Scientist: The target is a WD-40 repeat-containing protein from Richelia sinica, possibly a single domain of it: MYENTGFFMTTYSATSDWQVNNSLSLHRLERAIAVAGQEFSLILACCNSIPKQQQITTLLTTSSTLDIQAVNLSPETTTLYTTINDLLGQTQPAALIINGLEAVVEINQLLLSTNFIRNEFPKRFHCPIVLWVNDEILTKLVWLAPDLKNWAATTIRFELPAIQPVCLGT

The starting design is a 76-residue minibinder: NSLKVNKDFVRELESMSEEQLKKMIKQMKKLMAKEGGYPDDFFDDDDEFLYEASKTTDKSNYKIFKAIREVLKKKQ

Where do they meet?

Colleague: The binder's first two helices and their connecting loop cover a largely hydrophobic, helical patch of the target: L112, S113, F116 and I117. Binder helix 1 also reaches the target's T79, T82 and D86, helix 2 reaches W143, and helix 4 meets E106 and Q109. All structures and binding outcomes here are computational estimates, not measurements.

Scientist: The first trial is M16→L. The binder's loop methionine rests against target S113, F116 and I117. How does leucine do?

Colleague: Predicted binding is weaker. Leucine keeps F116 and I117 but loses S113, perhaps because its branched side chain lacks methionine's reach.

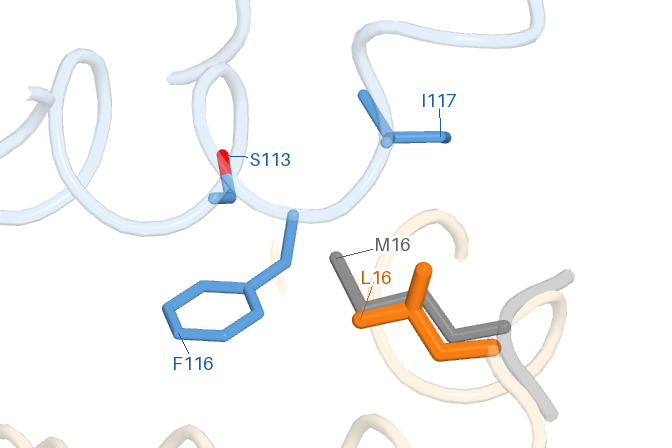
M16→L, with the old side chain gray, the new one orange, and target S113, F116 and I117 blue. These views use one predicted model apiece and draw its polar contacts as dashes; only those that persist from model to model count as bonds in the text.

Scientist: And M16→P, against those same three target residues?

Colleague: That is predicted to be very harmful, and no reliable binding arrangement emerges. Proline probably both covers less of the patch and constrains the loop's backbone.

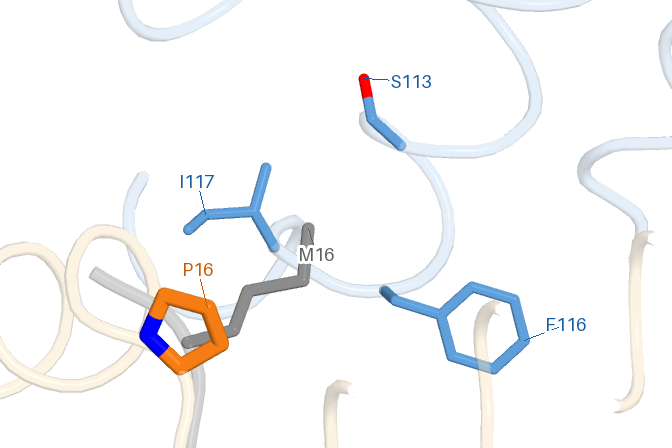
M16→P laid onto the earlier pose, beside target S113, F116 and I117.

Scientist: In binder helix 1, E12 touches target T79 and I117 and hydrogen-bonds to S113 and to T82, including its backbone. What about E12→F?

Colleague: Predicted binding is about unchanged, so the starting design remains the running best. Phenylalanine gives up those hydrogen bonds and lies against S113, F116 and I117. Binder R11 loses its salt bridge to target D86, while binder Q27 and N61 gain hydrogen bonds to the target's L144 backbone and N108, respectively. The gains may offset the losses.

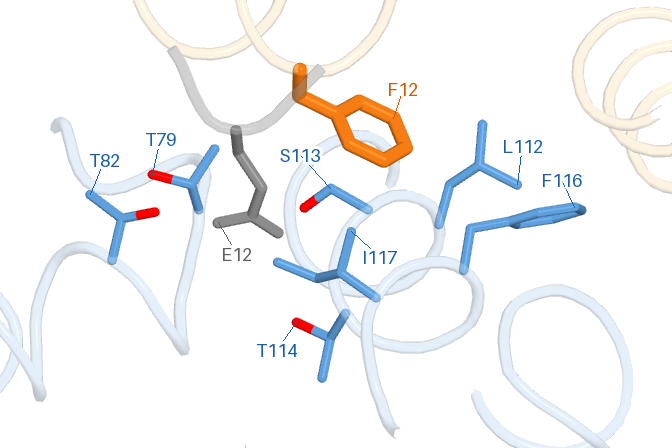
E12→F among target T79, T82, S113, F116 and I117.

Scientist: Binder Q27, in helix 2, leans on target F116. What does Q27→R do?

Colleague: It is predicted to be harmless, but brings no clear gain and isn't kept. Arginine retains F116, reaches target P146 and hydrogen-bonds to the backbone of W143. Immobilizing such a flexible side chain may cost what those contacts provide.

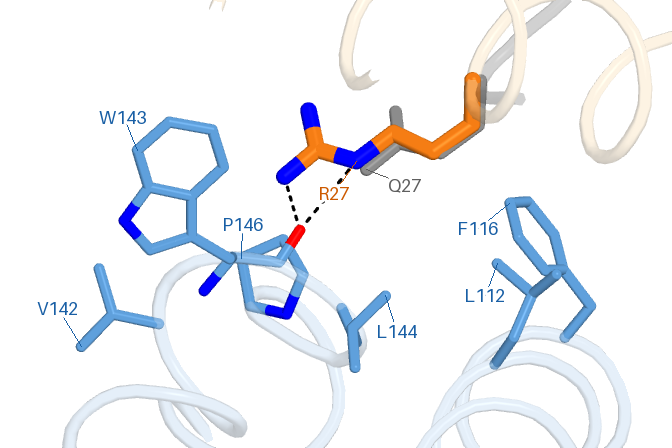
Q27→R near target F116, W143 and P146.

Scientist: One turn along, binder L31 touches target W143. How does L31→I compare?

Colleague: The two are about level by the score, so leucine stays. Isoleucine also touches W143, presumably offering a similar hydrophobic surface.

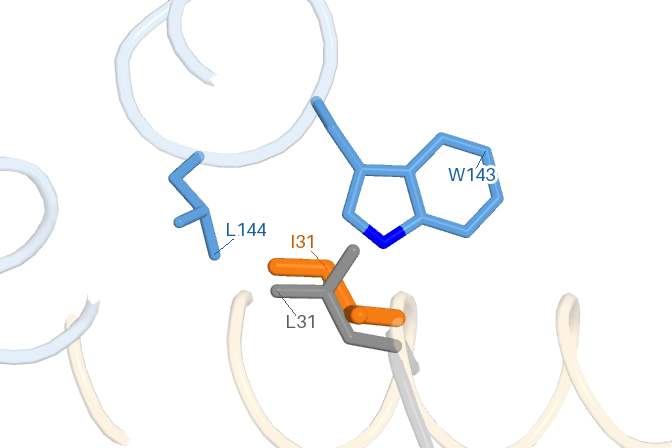
L31→I beside target W143 and L144.

Scientist: Binder K34, also in helix 2, lies against that same tryptophan. What happens with K34→M?

Colleague: The substitution is expected to reduce affinity. Methionine makes no consistent contact with the target. Lysine's positive charge may be what draws it to the aromatic ring, an attraction methionine lacks.

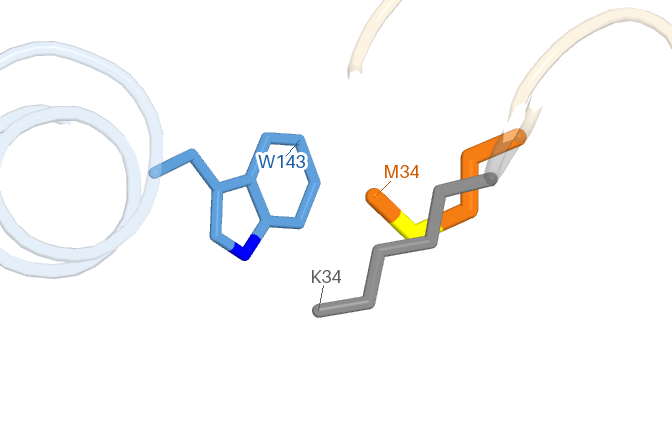
K34→M beside target W143.

Scientist: Back at binder E12, with its hydrogen bonds to target T82 and S113, what about E12→L?

Colleague: Predicted binding is much weaker. The binder shifts, leucine settles against S113 and F116, and the hydrogen bonds disappear. Binder R11 also loses target D86, and binder F9 loses target T79. Some new packing forms elsewhere, but apparently too little to replace the polar anchoring.

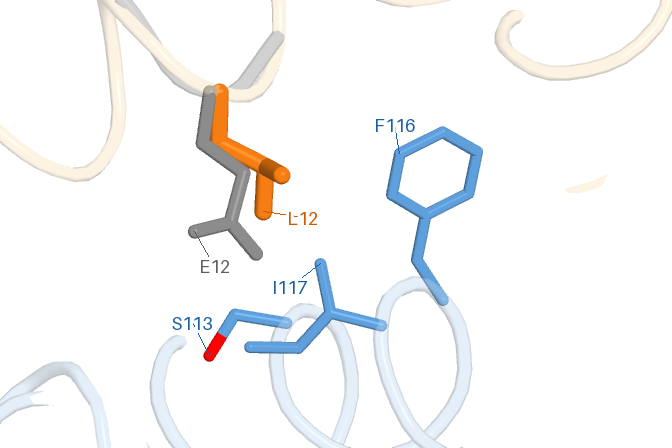
E12→L, with the old binder laid onto the new pose, near target S113, F116 and I117.

Scientist: In binder helix 4, I64 contacts target Q109. How does I64→Y fare?

Colleague: It is predicted to strengthen binding and becomes the running best. Tyrosine lies against both E106 and Q109 of the target. Elsewhere, binder F9 gains target T78, and binder Q27 gains target L112. A broad ring with a polar tip plausibly suits this polar edge of the site.

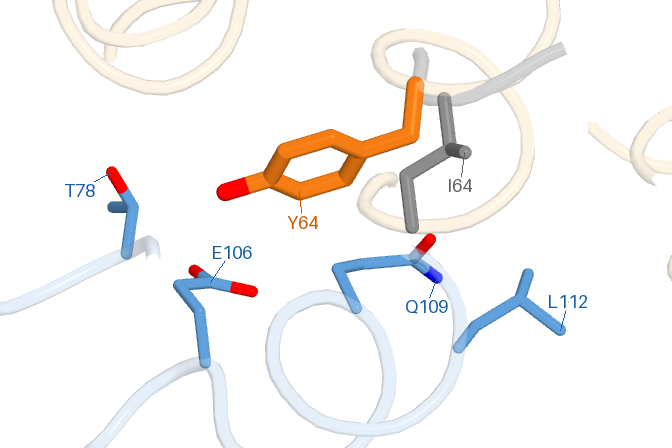
I64→Y with target T78, E106, Q109 and L112.

Scientist: With Y64 carried forward, consider M24→L. This methionine in binder helix 2 spans target L112, S113 and F116.

Colleague: Leucine is far inferior by the score. It keeps L112 and F116 but misses S113, and binder M16 loses F116. The two flexible methionines seem to fit the patch together, so branching at one may disturb the other.

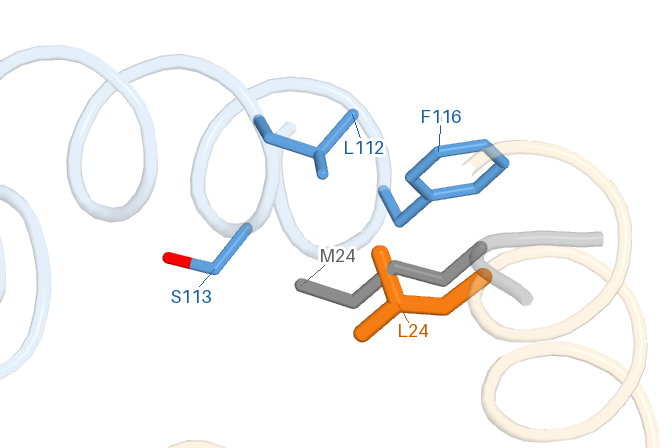
M24→L against target L112, S113 and F116.

Scientist: What about E12→Y, replacing the binder glutamate that bonds to target T82 and S113?

Colleague: It is expected to reduce affinity sharply, and the binder cannot be placed with confidence. Losing the hydrogen bonds probably contributes, though the contacts don't explain why phenylalanine is tolerated in the starting design and tyrosine isn't here.

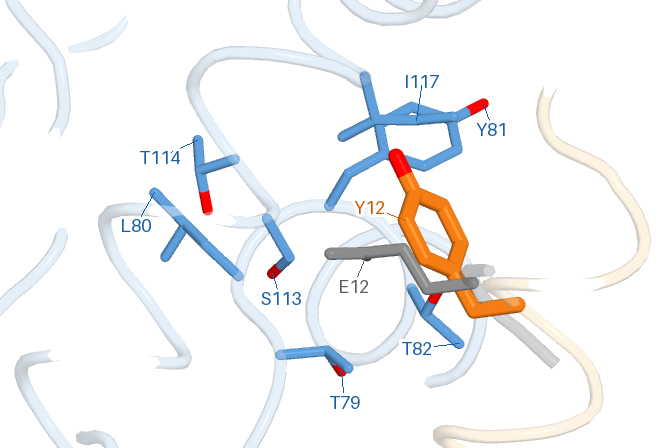
E12→Y laid onto the earlier pose, near target T79, T82, S113 and I117.

Scientist: And E12→L at that same hydrogen-bonding position, now with binder Y64 present?

Colleague: Again it is predicted to be very harmful, this time without a dependable pose. The gain in helix 4 apparently cannot make up for losing the anchor in helix 1.

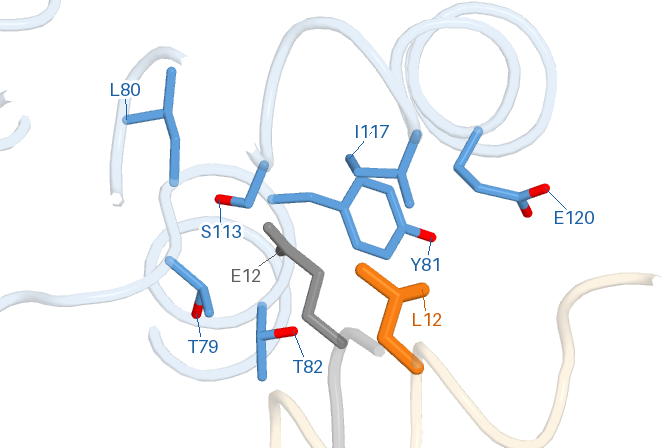
E12→L with target T79, Y81, T82, S113 and I117.

Scientist: Binder D8, in helix 1, sits near target D86, another negative charge. What does D8→E change?

Colleague: Predicted binding hardly moves, and D8 stays. Glutamate only grazes target T78, T79, T82 and T83. The close approach to D86 is gone, which suggests that this repulsion costs little.

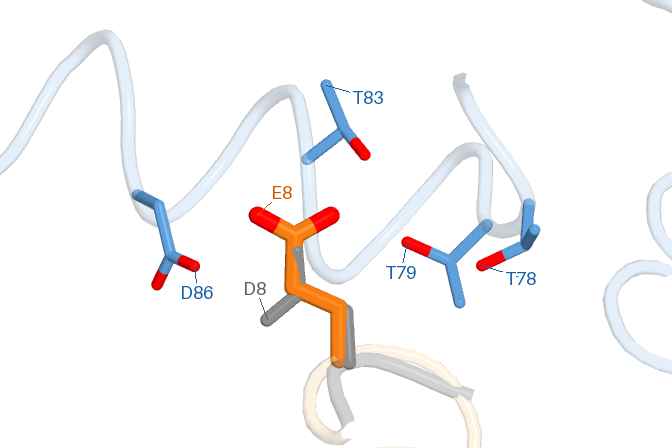
D8→E near target T78, T79, T83 and D86.

Scientist: In binder helix 2, K23 rests on target F116. How about K23→M?

Colleague: It is predicted to be harmless, without displacing the running best. Methionine also rests on F116, so this contact probably needs no positive charge.

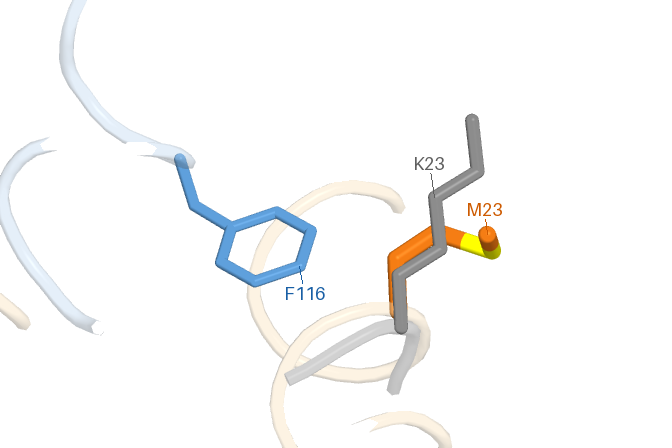
K23→M beside target F116.

Scientist: And K23→R, which keeps the charge beside target F116?

Colleague: The score again shows no real difference, and lysine remains. Arginine contacts F116 too, suggesting that several long side chains can serve here.

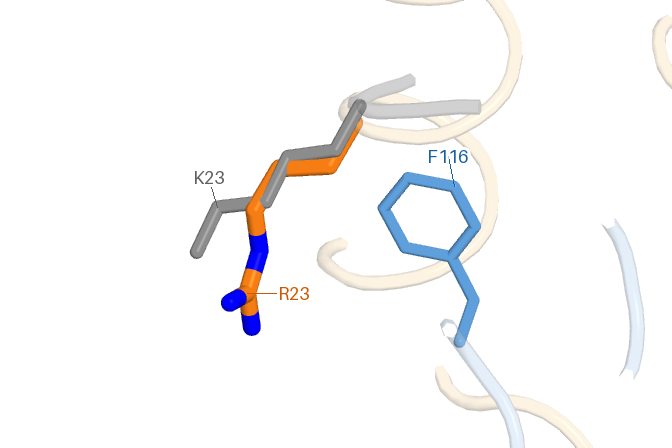
K23→R beside target F116.

Scientist: Binder Y64 covers target E106 and Q109. What follows from Y64→W?

Colleague: Tryptophan is predicted to weaken binding, so tyrosine stays. It keeps both contacts, adds target N108 and hydrogen-bonds to Q109. Meanwhile binder E12 gains packing against target T82, and binder F9 loses target T78. The larger ring may alter how the binder sits, but the contacts alone don't explain the decline.

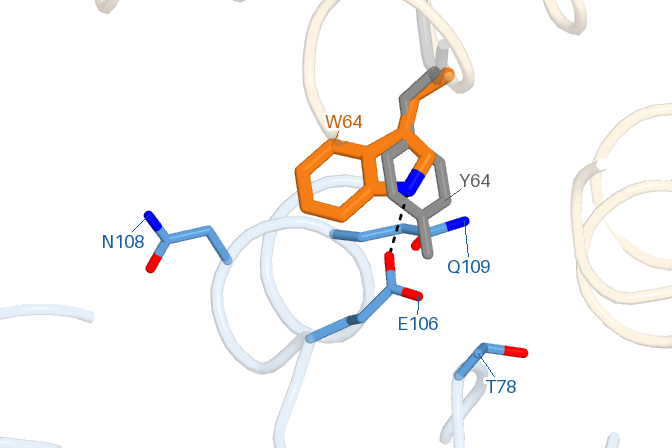
Y64→W with target T78, E106, N108 and Q109.

Scientist: How does M24→V fare, where the binder's methionine meets target L112, S113 and F116?

Colleague: Predicted binding is far weaker, with no trustworthy placement of the binder. Valine is short, branched and less favorable in helices. Together with the leucine result, this suggests the position needs a long, unbranched side chain.

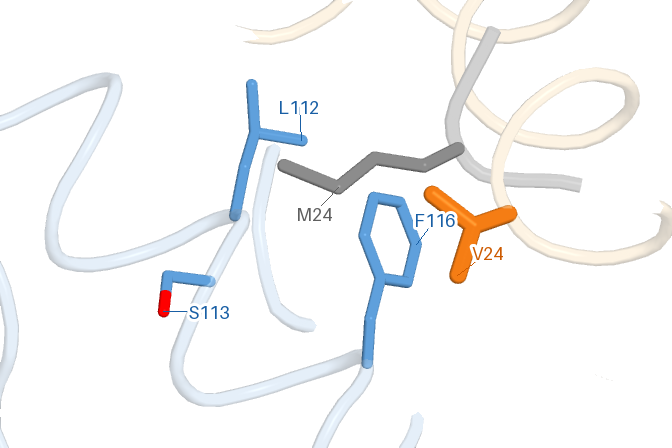
M24→V laid onto the earlier pose, against target L112, S113 and F116.

Scientist: In the running best, binder L31 in helix 2 touches target L144. What about L31→Y?

Colleague: It is superior by the score and becomes the running best. Tyrosine contacts both W143 and L144, its ring probably covering this hydrophobic pair more fully than leucine or isoleucine can. In binder helix 4, S60 and N61 also gain hydrogen bonds to target Q109, which may contribute.

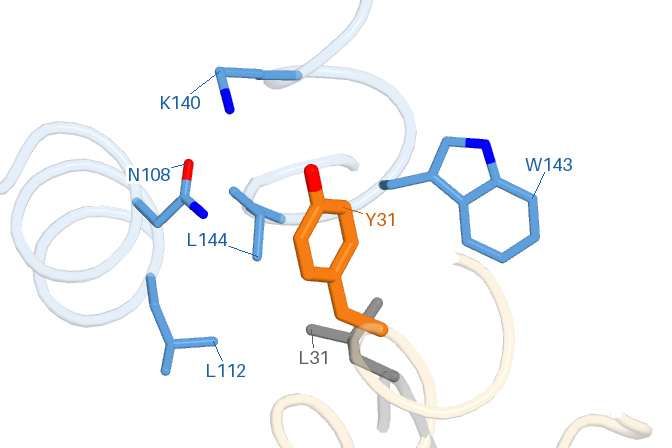
L31→Y near target L112, K140, W143 and L144.

Scientist: Which design is best overall?

Colleague: The one carrying I64→Y/L31→Y, whose predicted binding is much stronger than the starting design's, with a confidently modelled interface: NSLKVNKDFVRELESMSEEQLKKMIKQMKKYMAKEGGYPDDFFDDDDEFLYEASKTTDKSNYKYFKAIREVLKKKQ

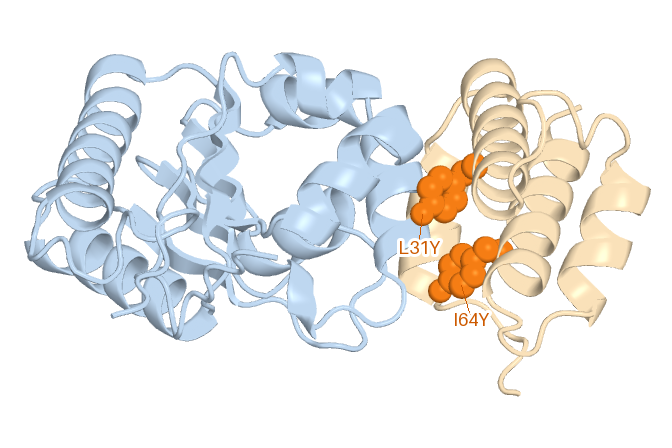
The final complex, with the target pale blue, the binder pale orange and the I64→Y/L31→Y side chains as orange spheres.

Scientist: So what does this target want from a binder?

Colleague: At the center, the predictions favor flexible methionines at binder positions 16 and 24, covering target L112, S113, F116 and I117. Beside them, they favor keeping binder E12 hydrogen-bonded to target T82 and S113, with phenylalanine at best an even trade. At the edges, they favor tyrosine at binder 31 against target W143 and L144, lysine at 34 against W143, and tyrosine at 64 against E106 and Q109. Binder positions 8, 23 and 27 tolerate the substitutions tried.

They disfavor leucine or proline at 16, leucine or valine at 24, leucine or tyrosine at 12, methionine at 34 and tryptophan at 64. Extra contacts alone don't ensure stronger predicted binding: the gains come from preserving the central fit and placing suitably sized aromatic rings at its edges.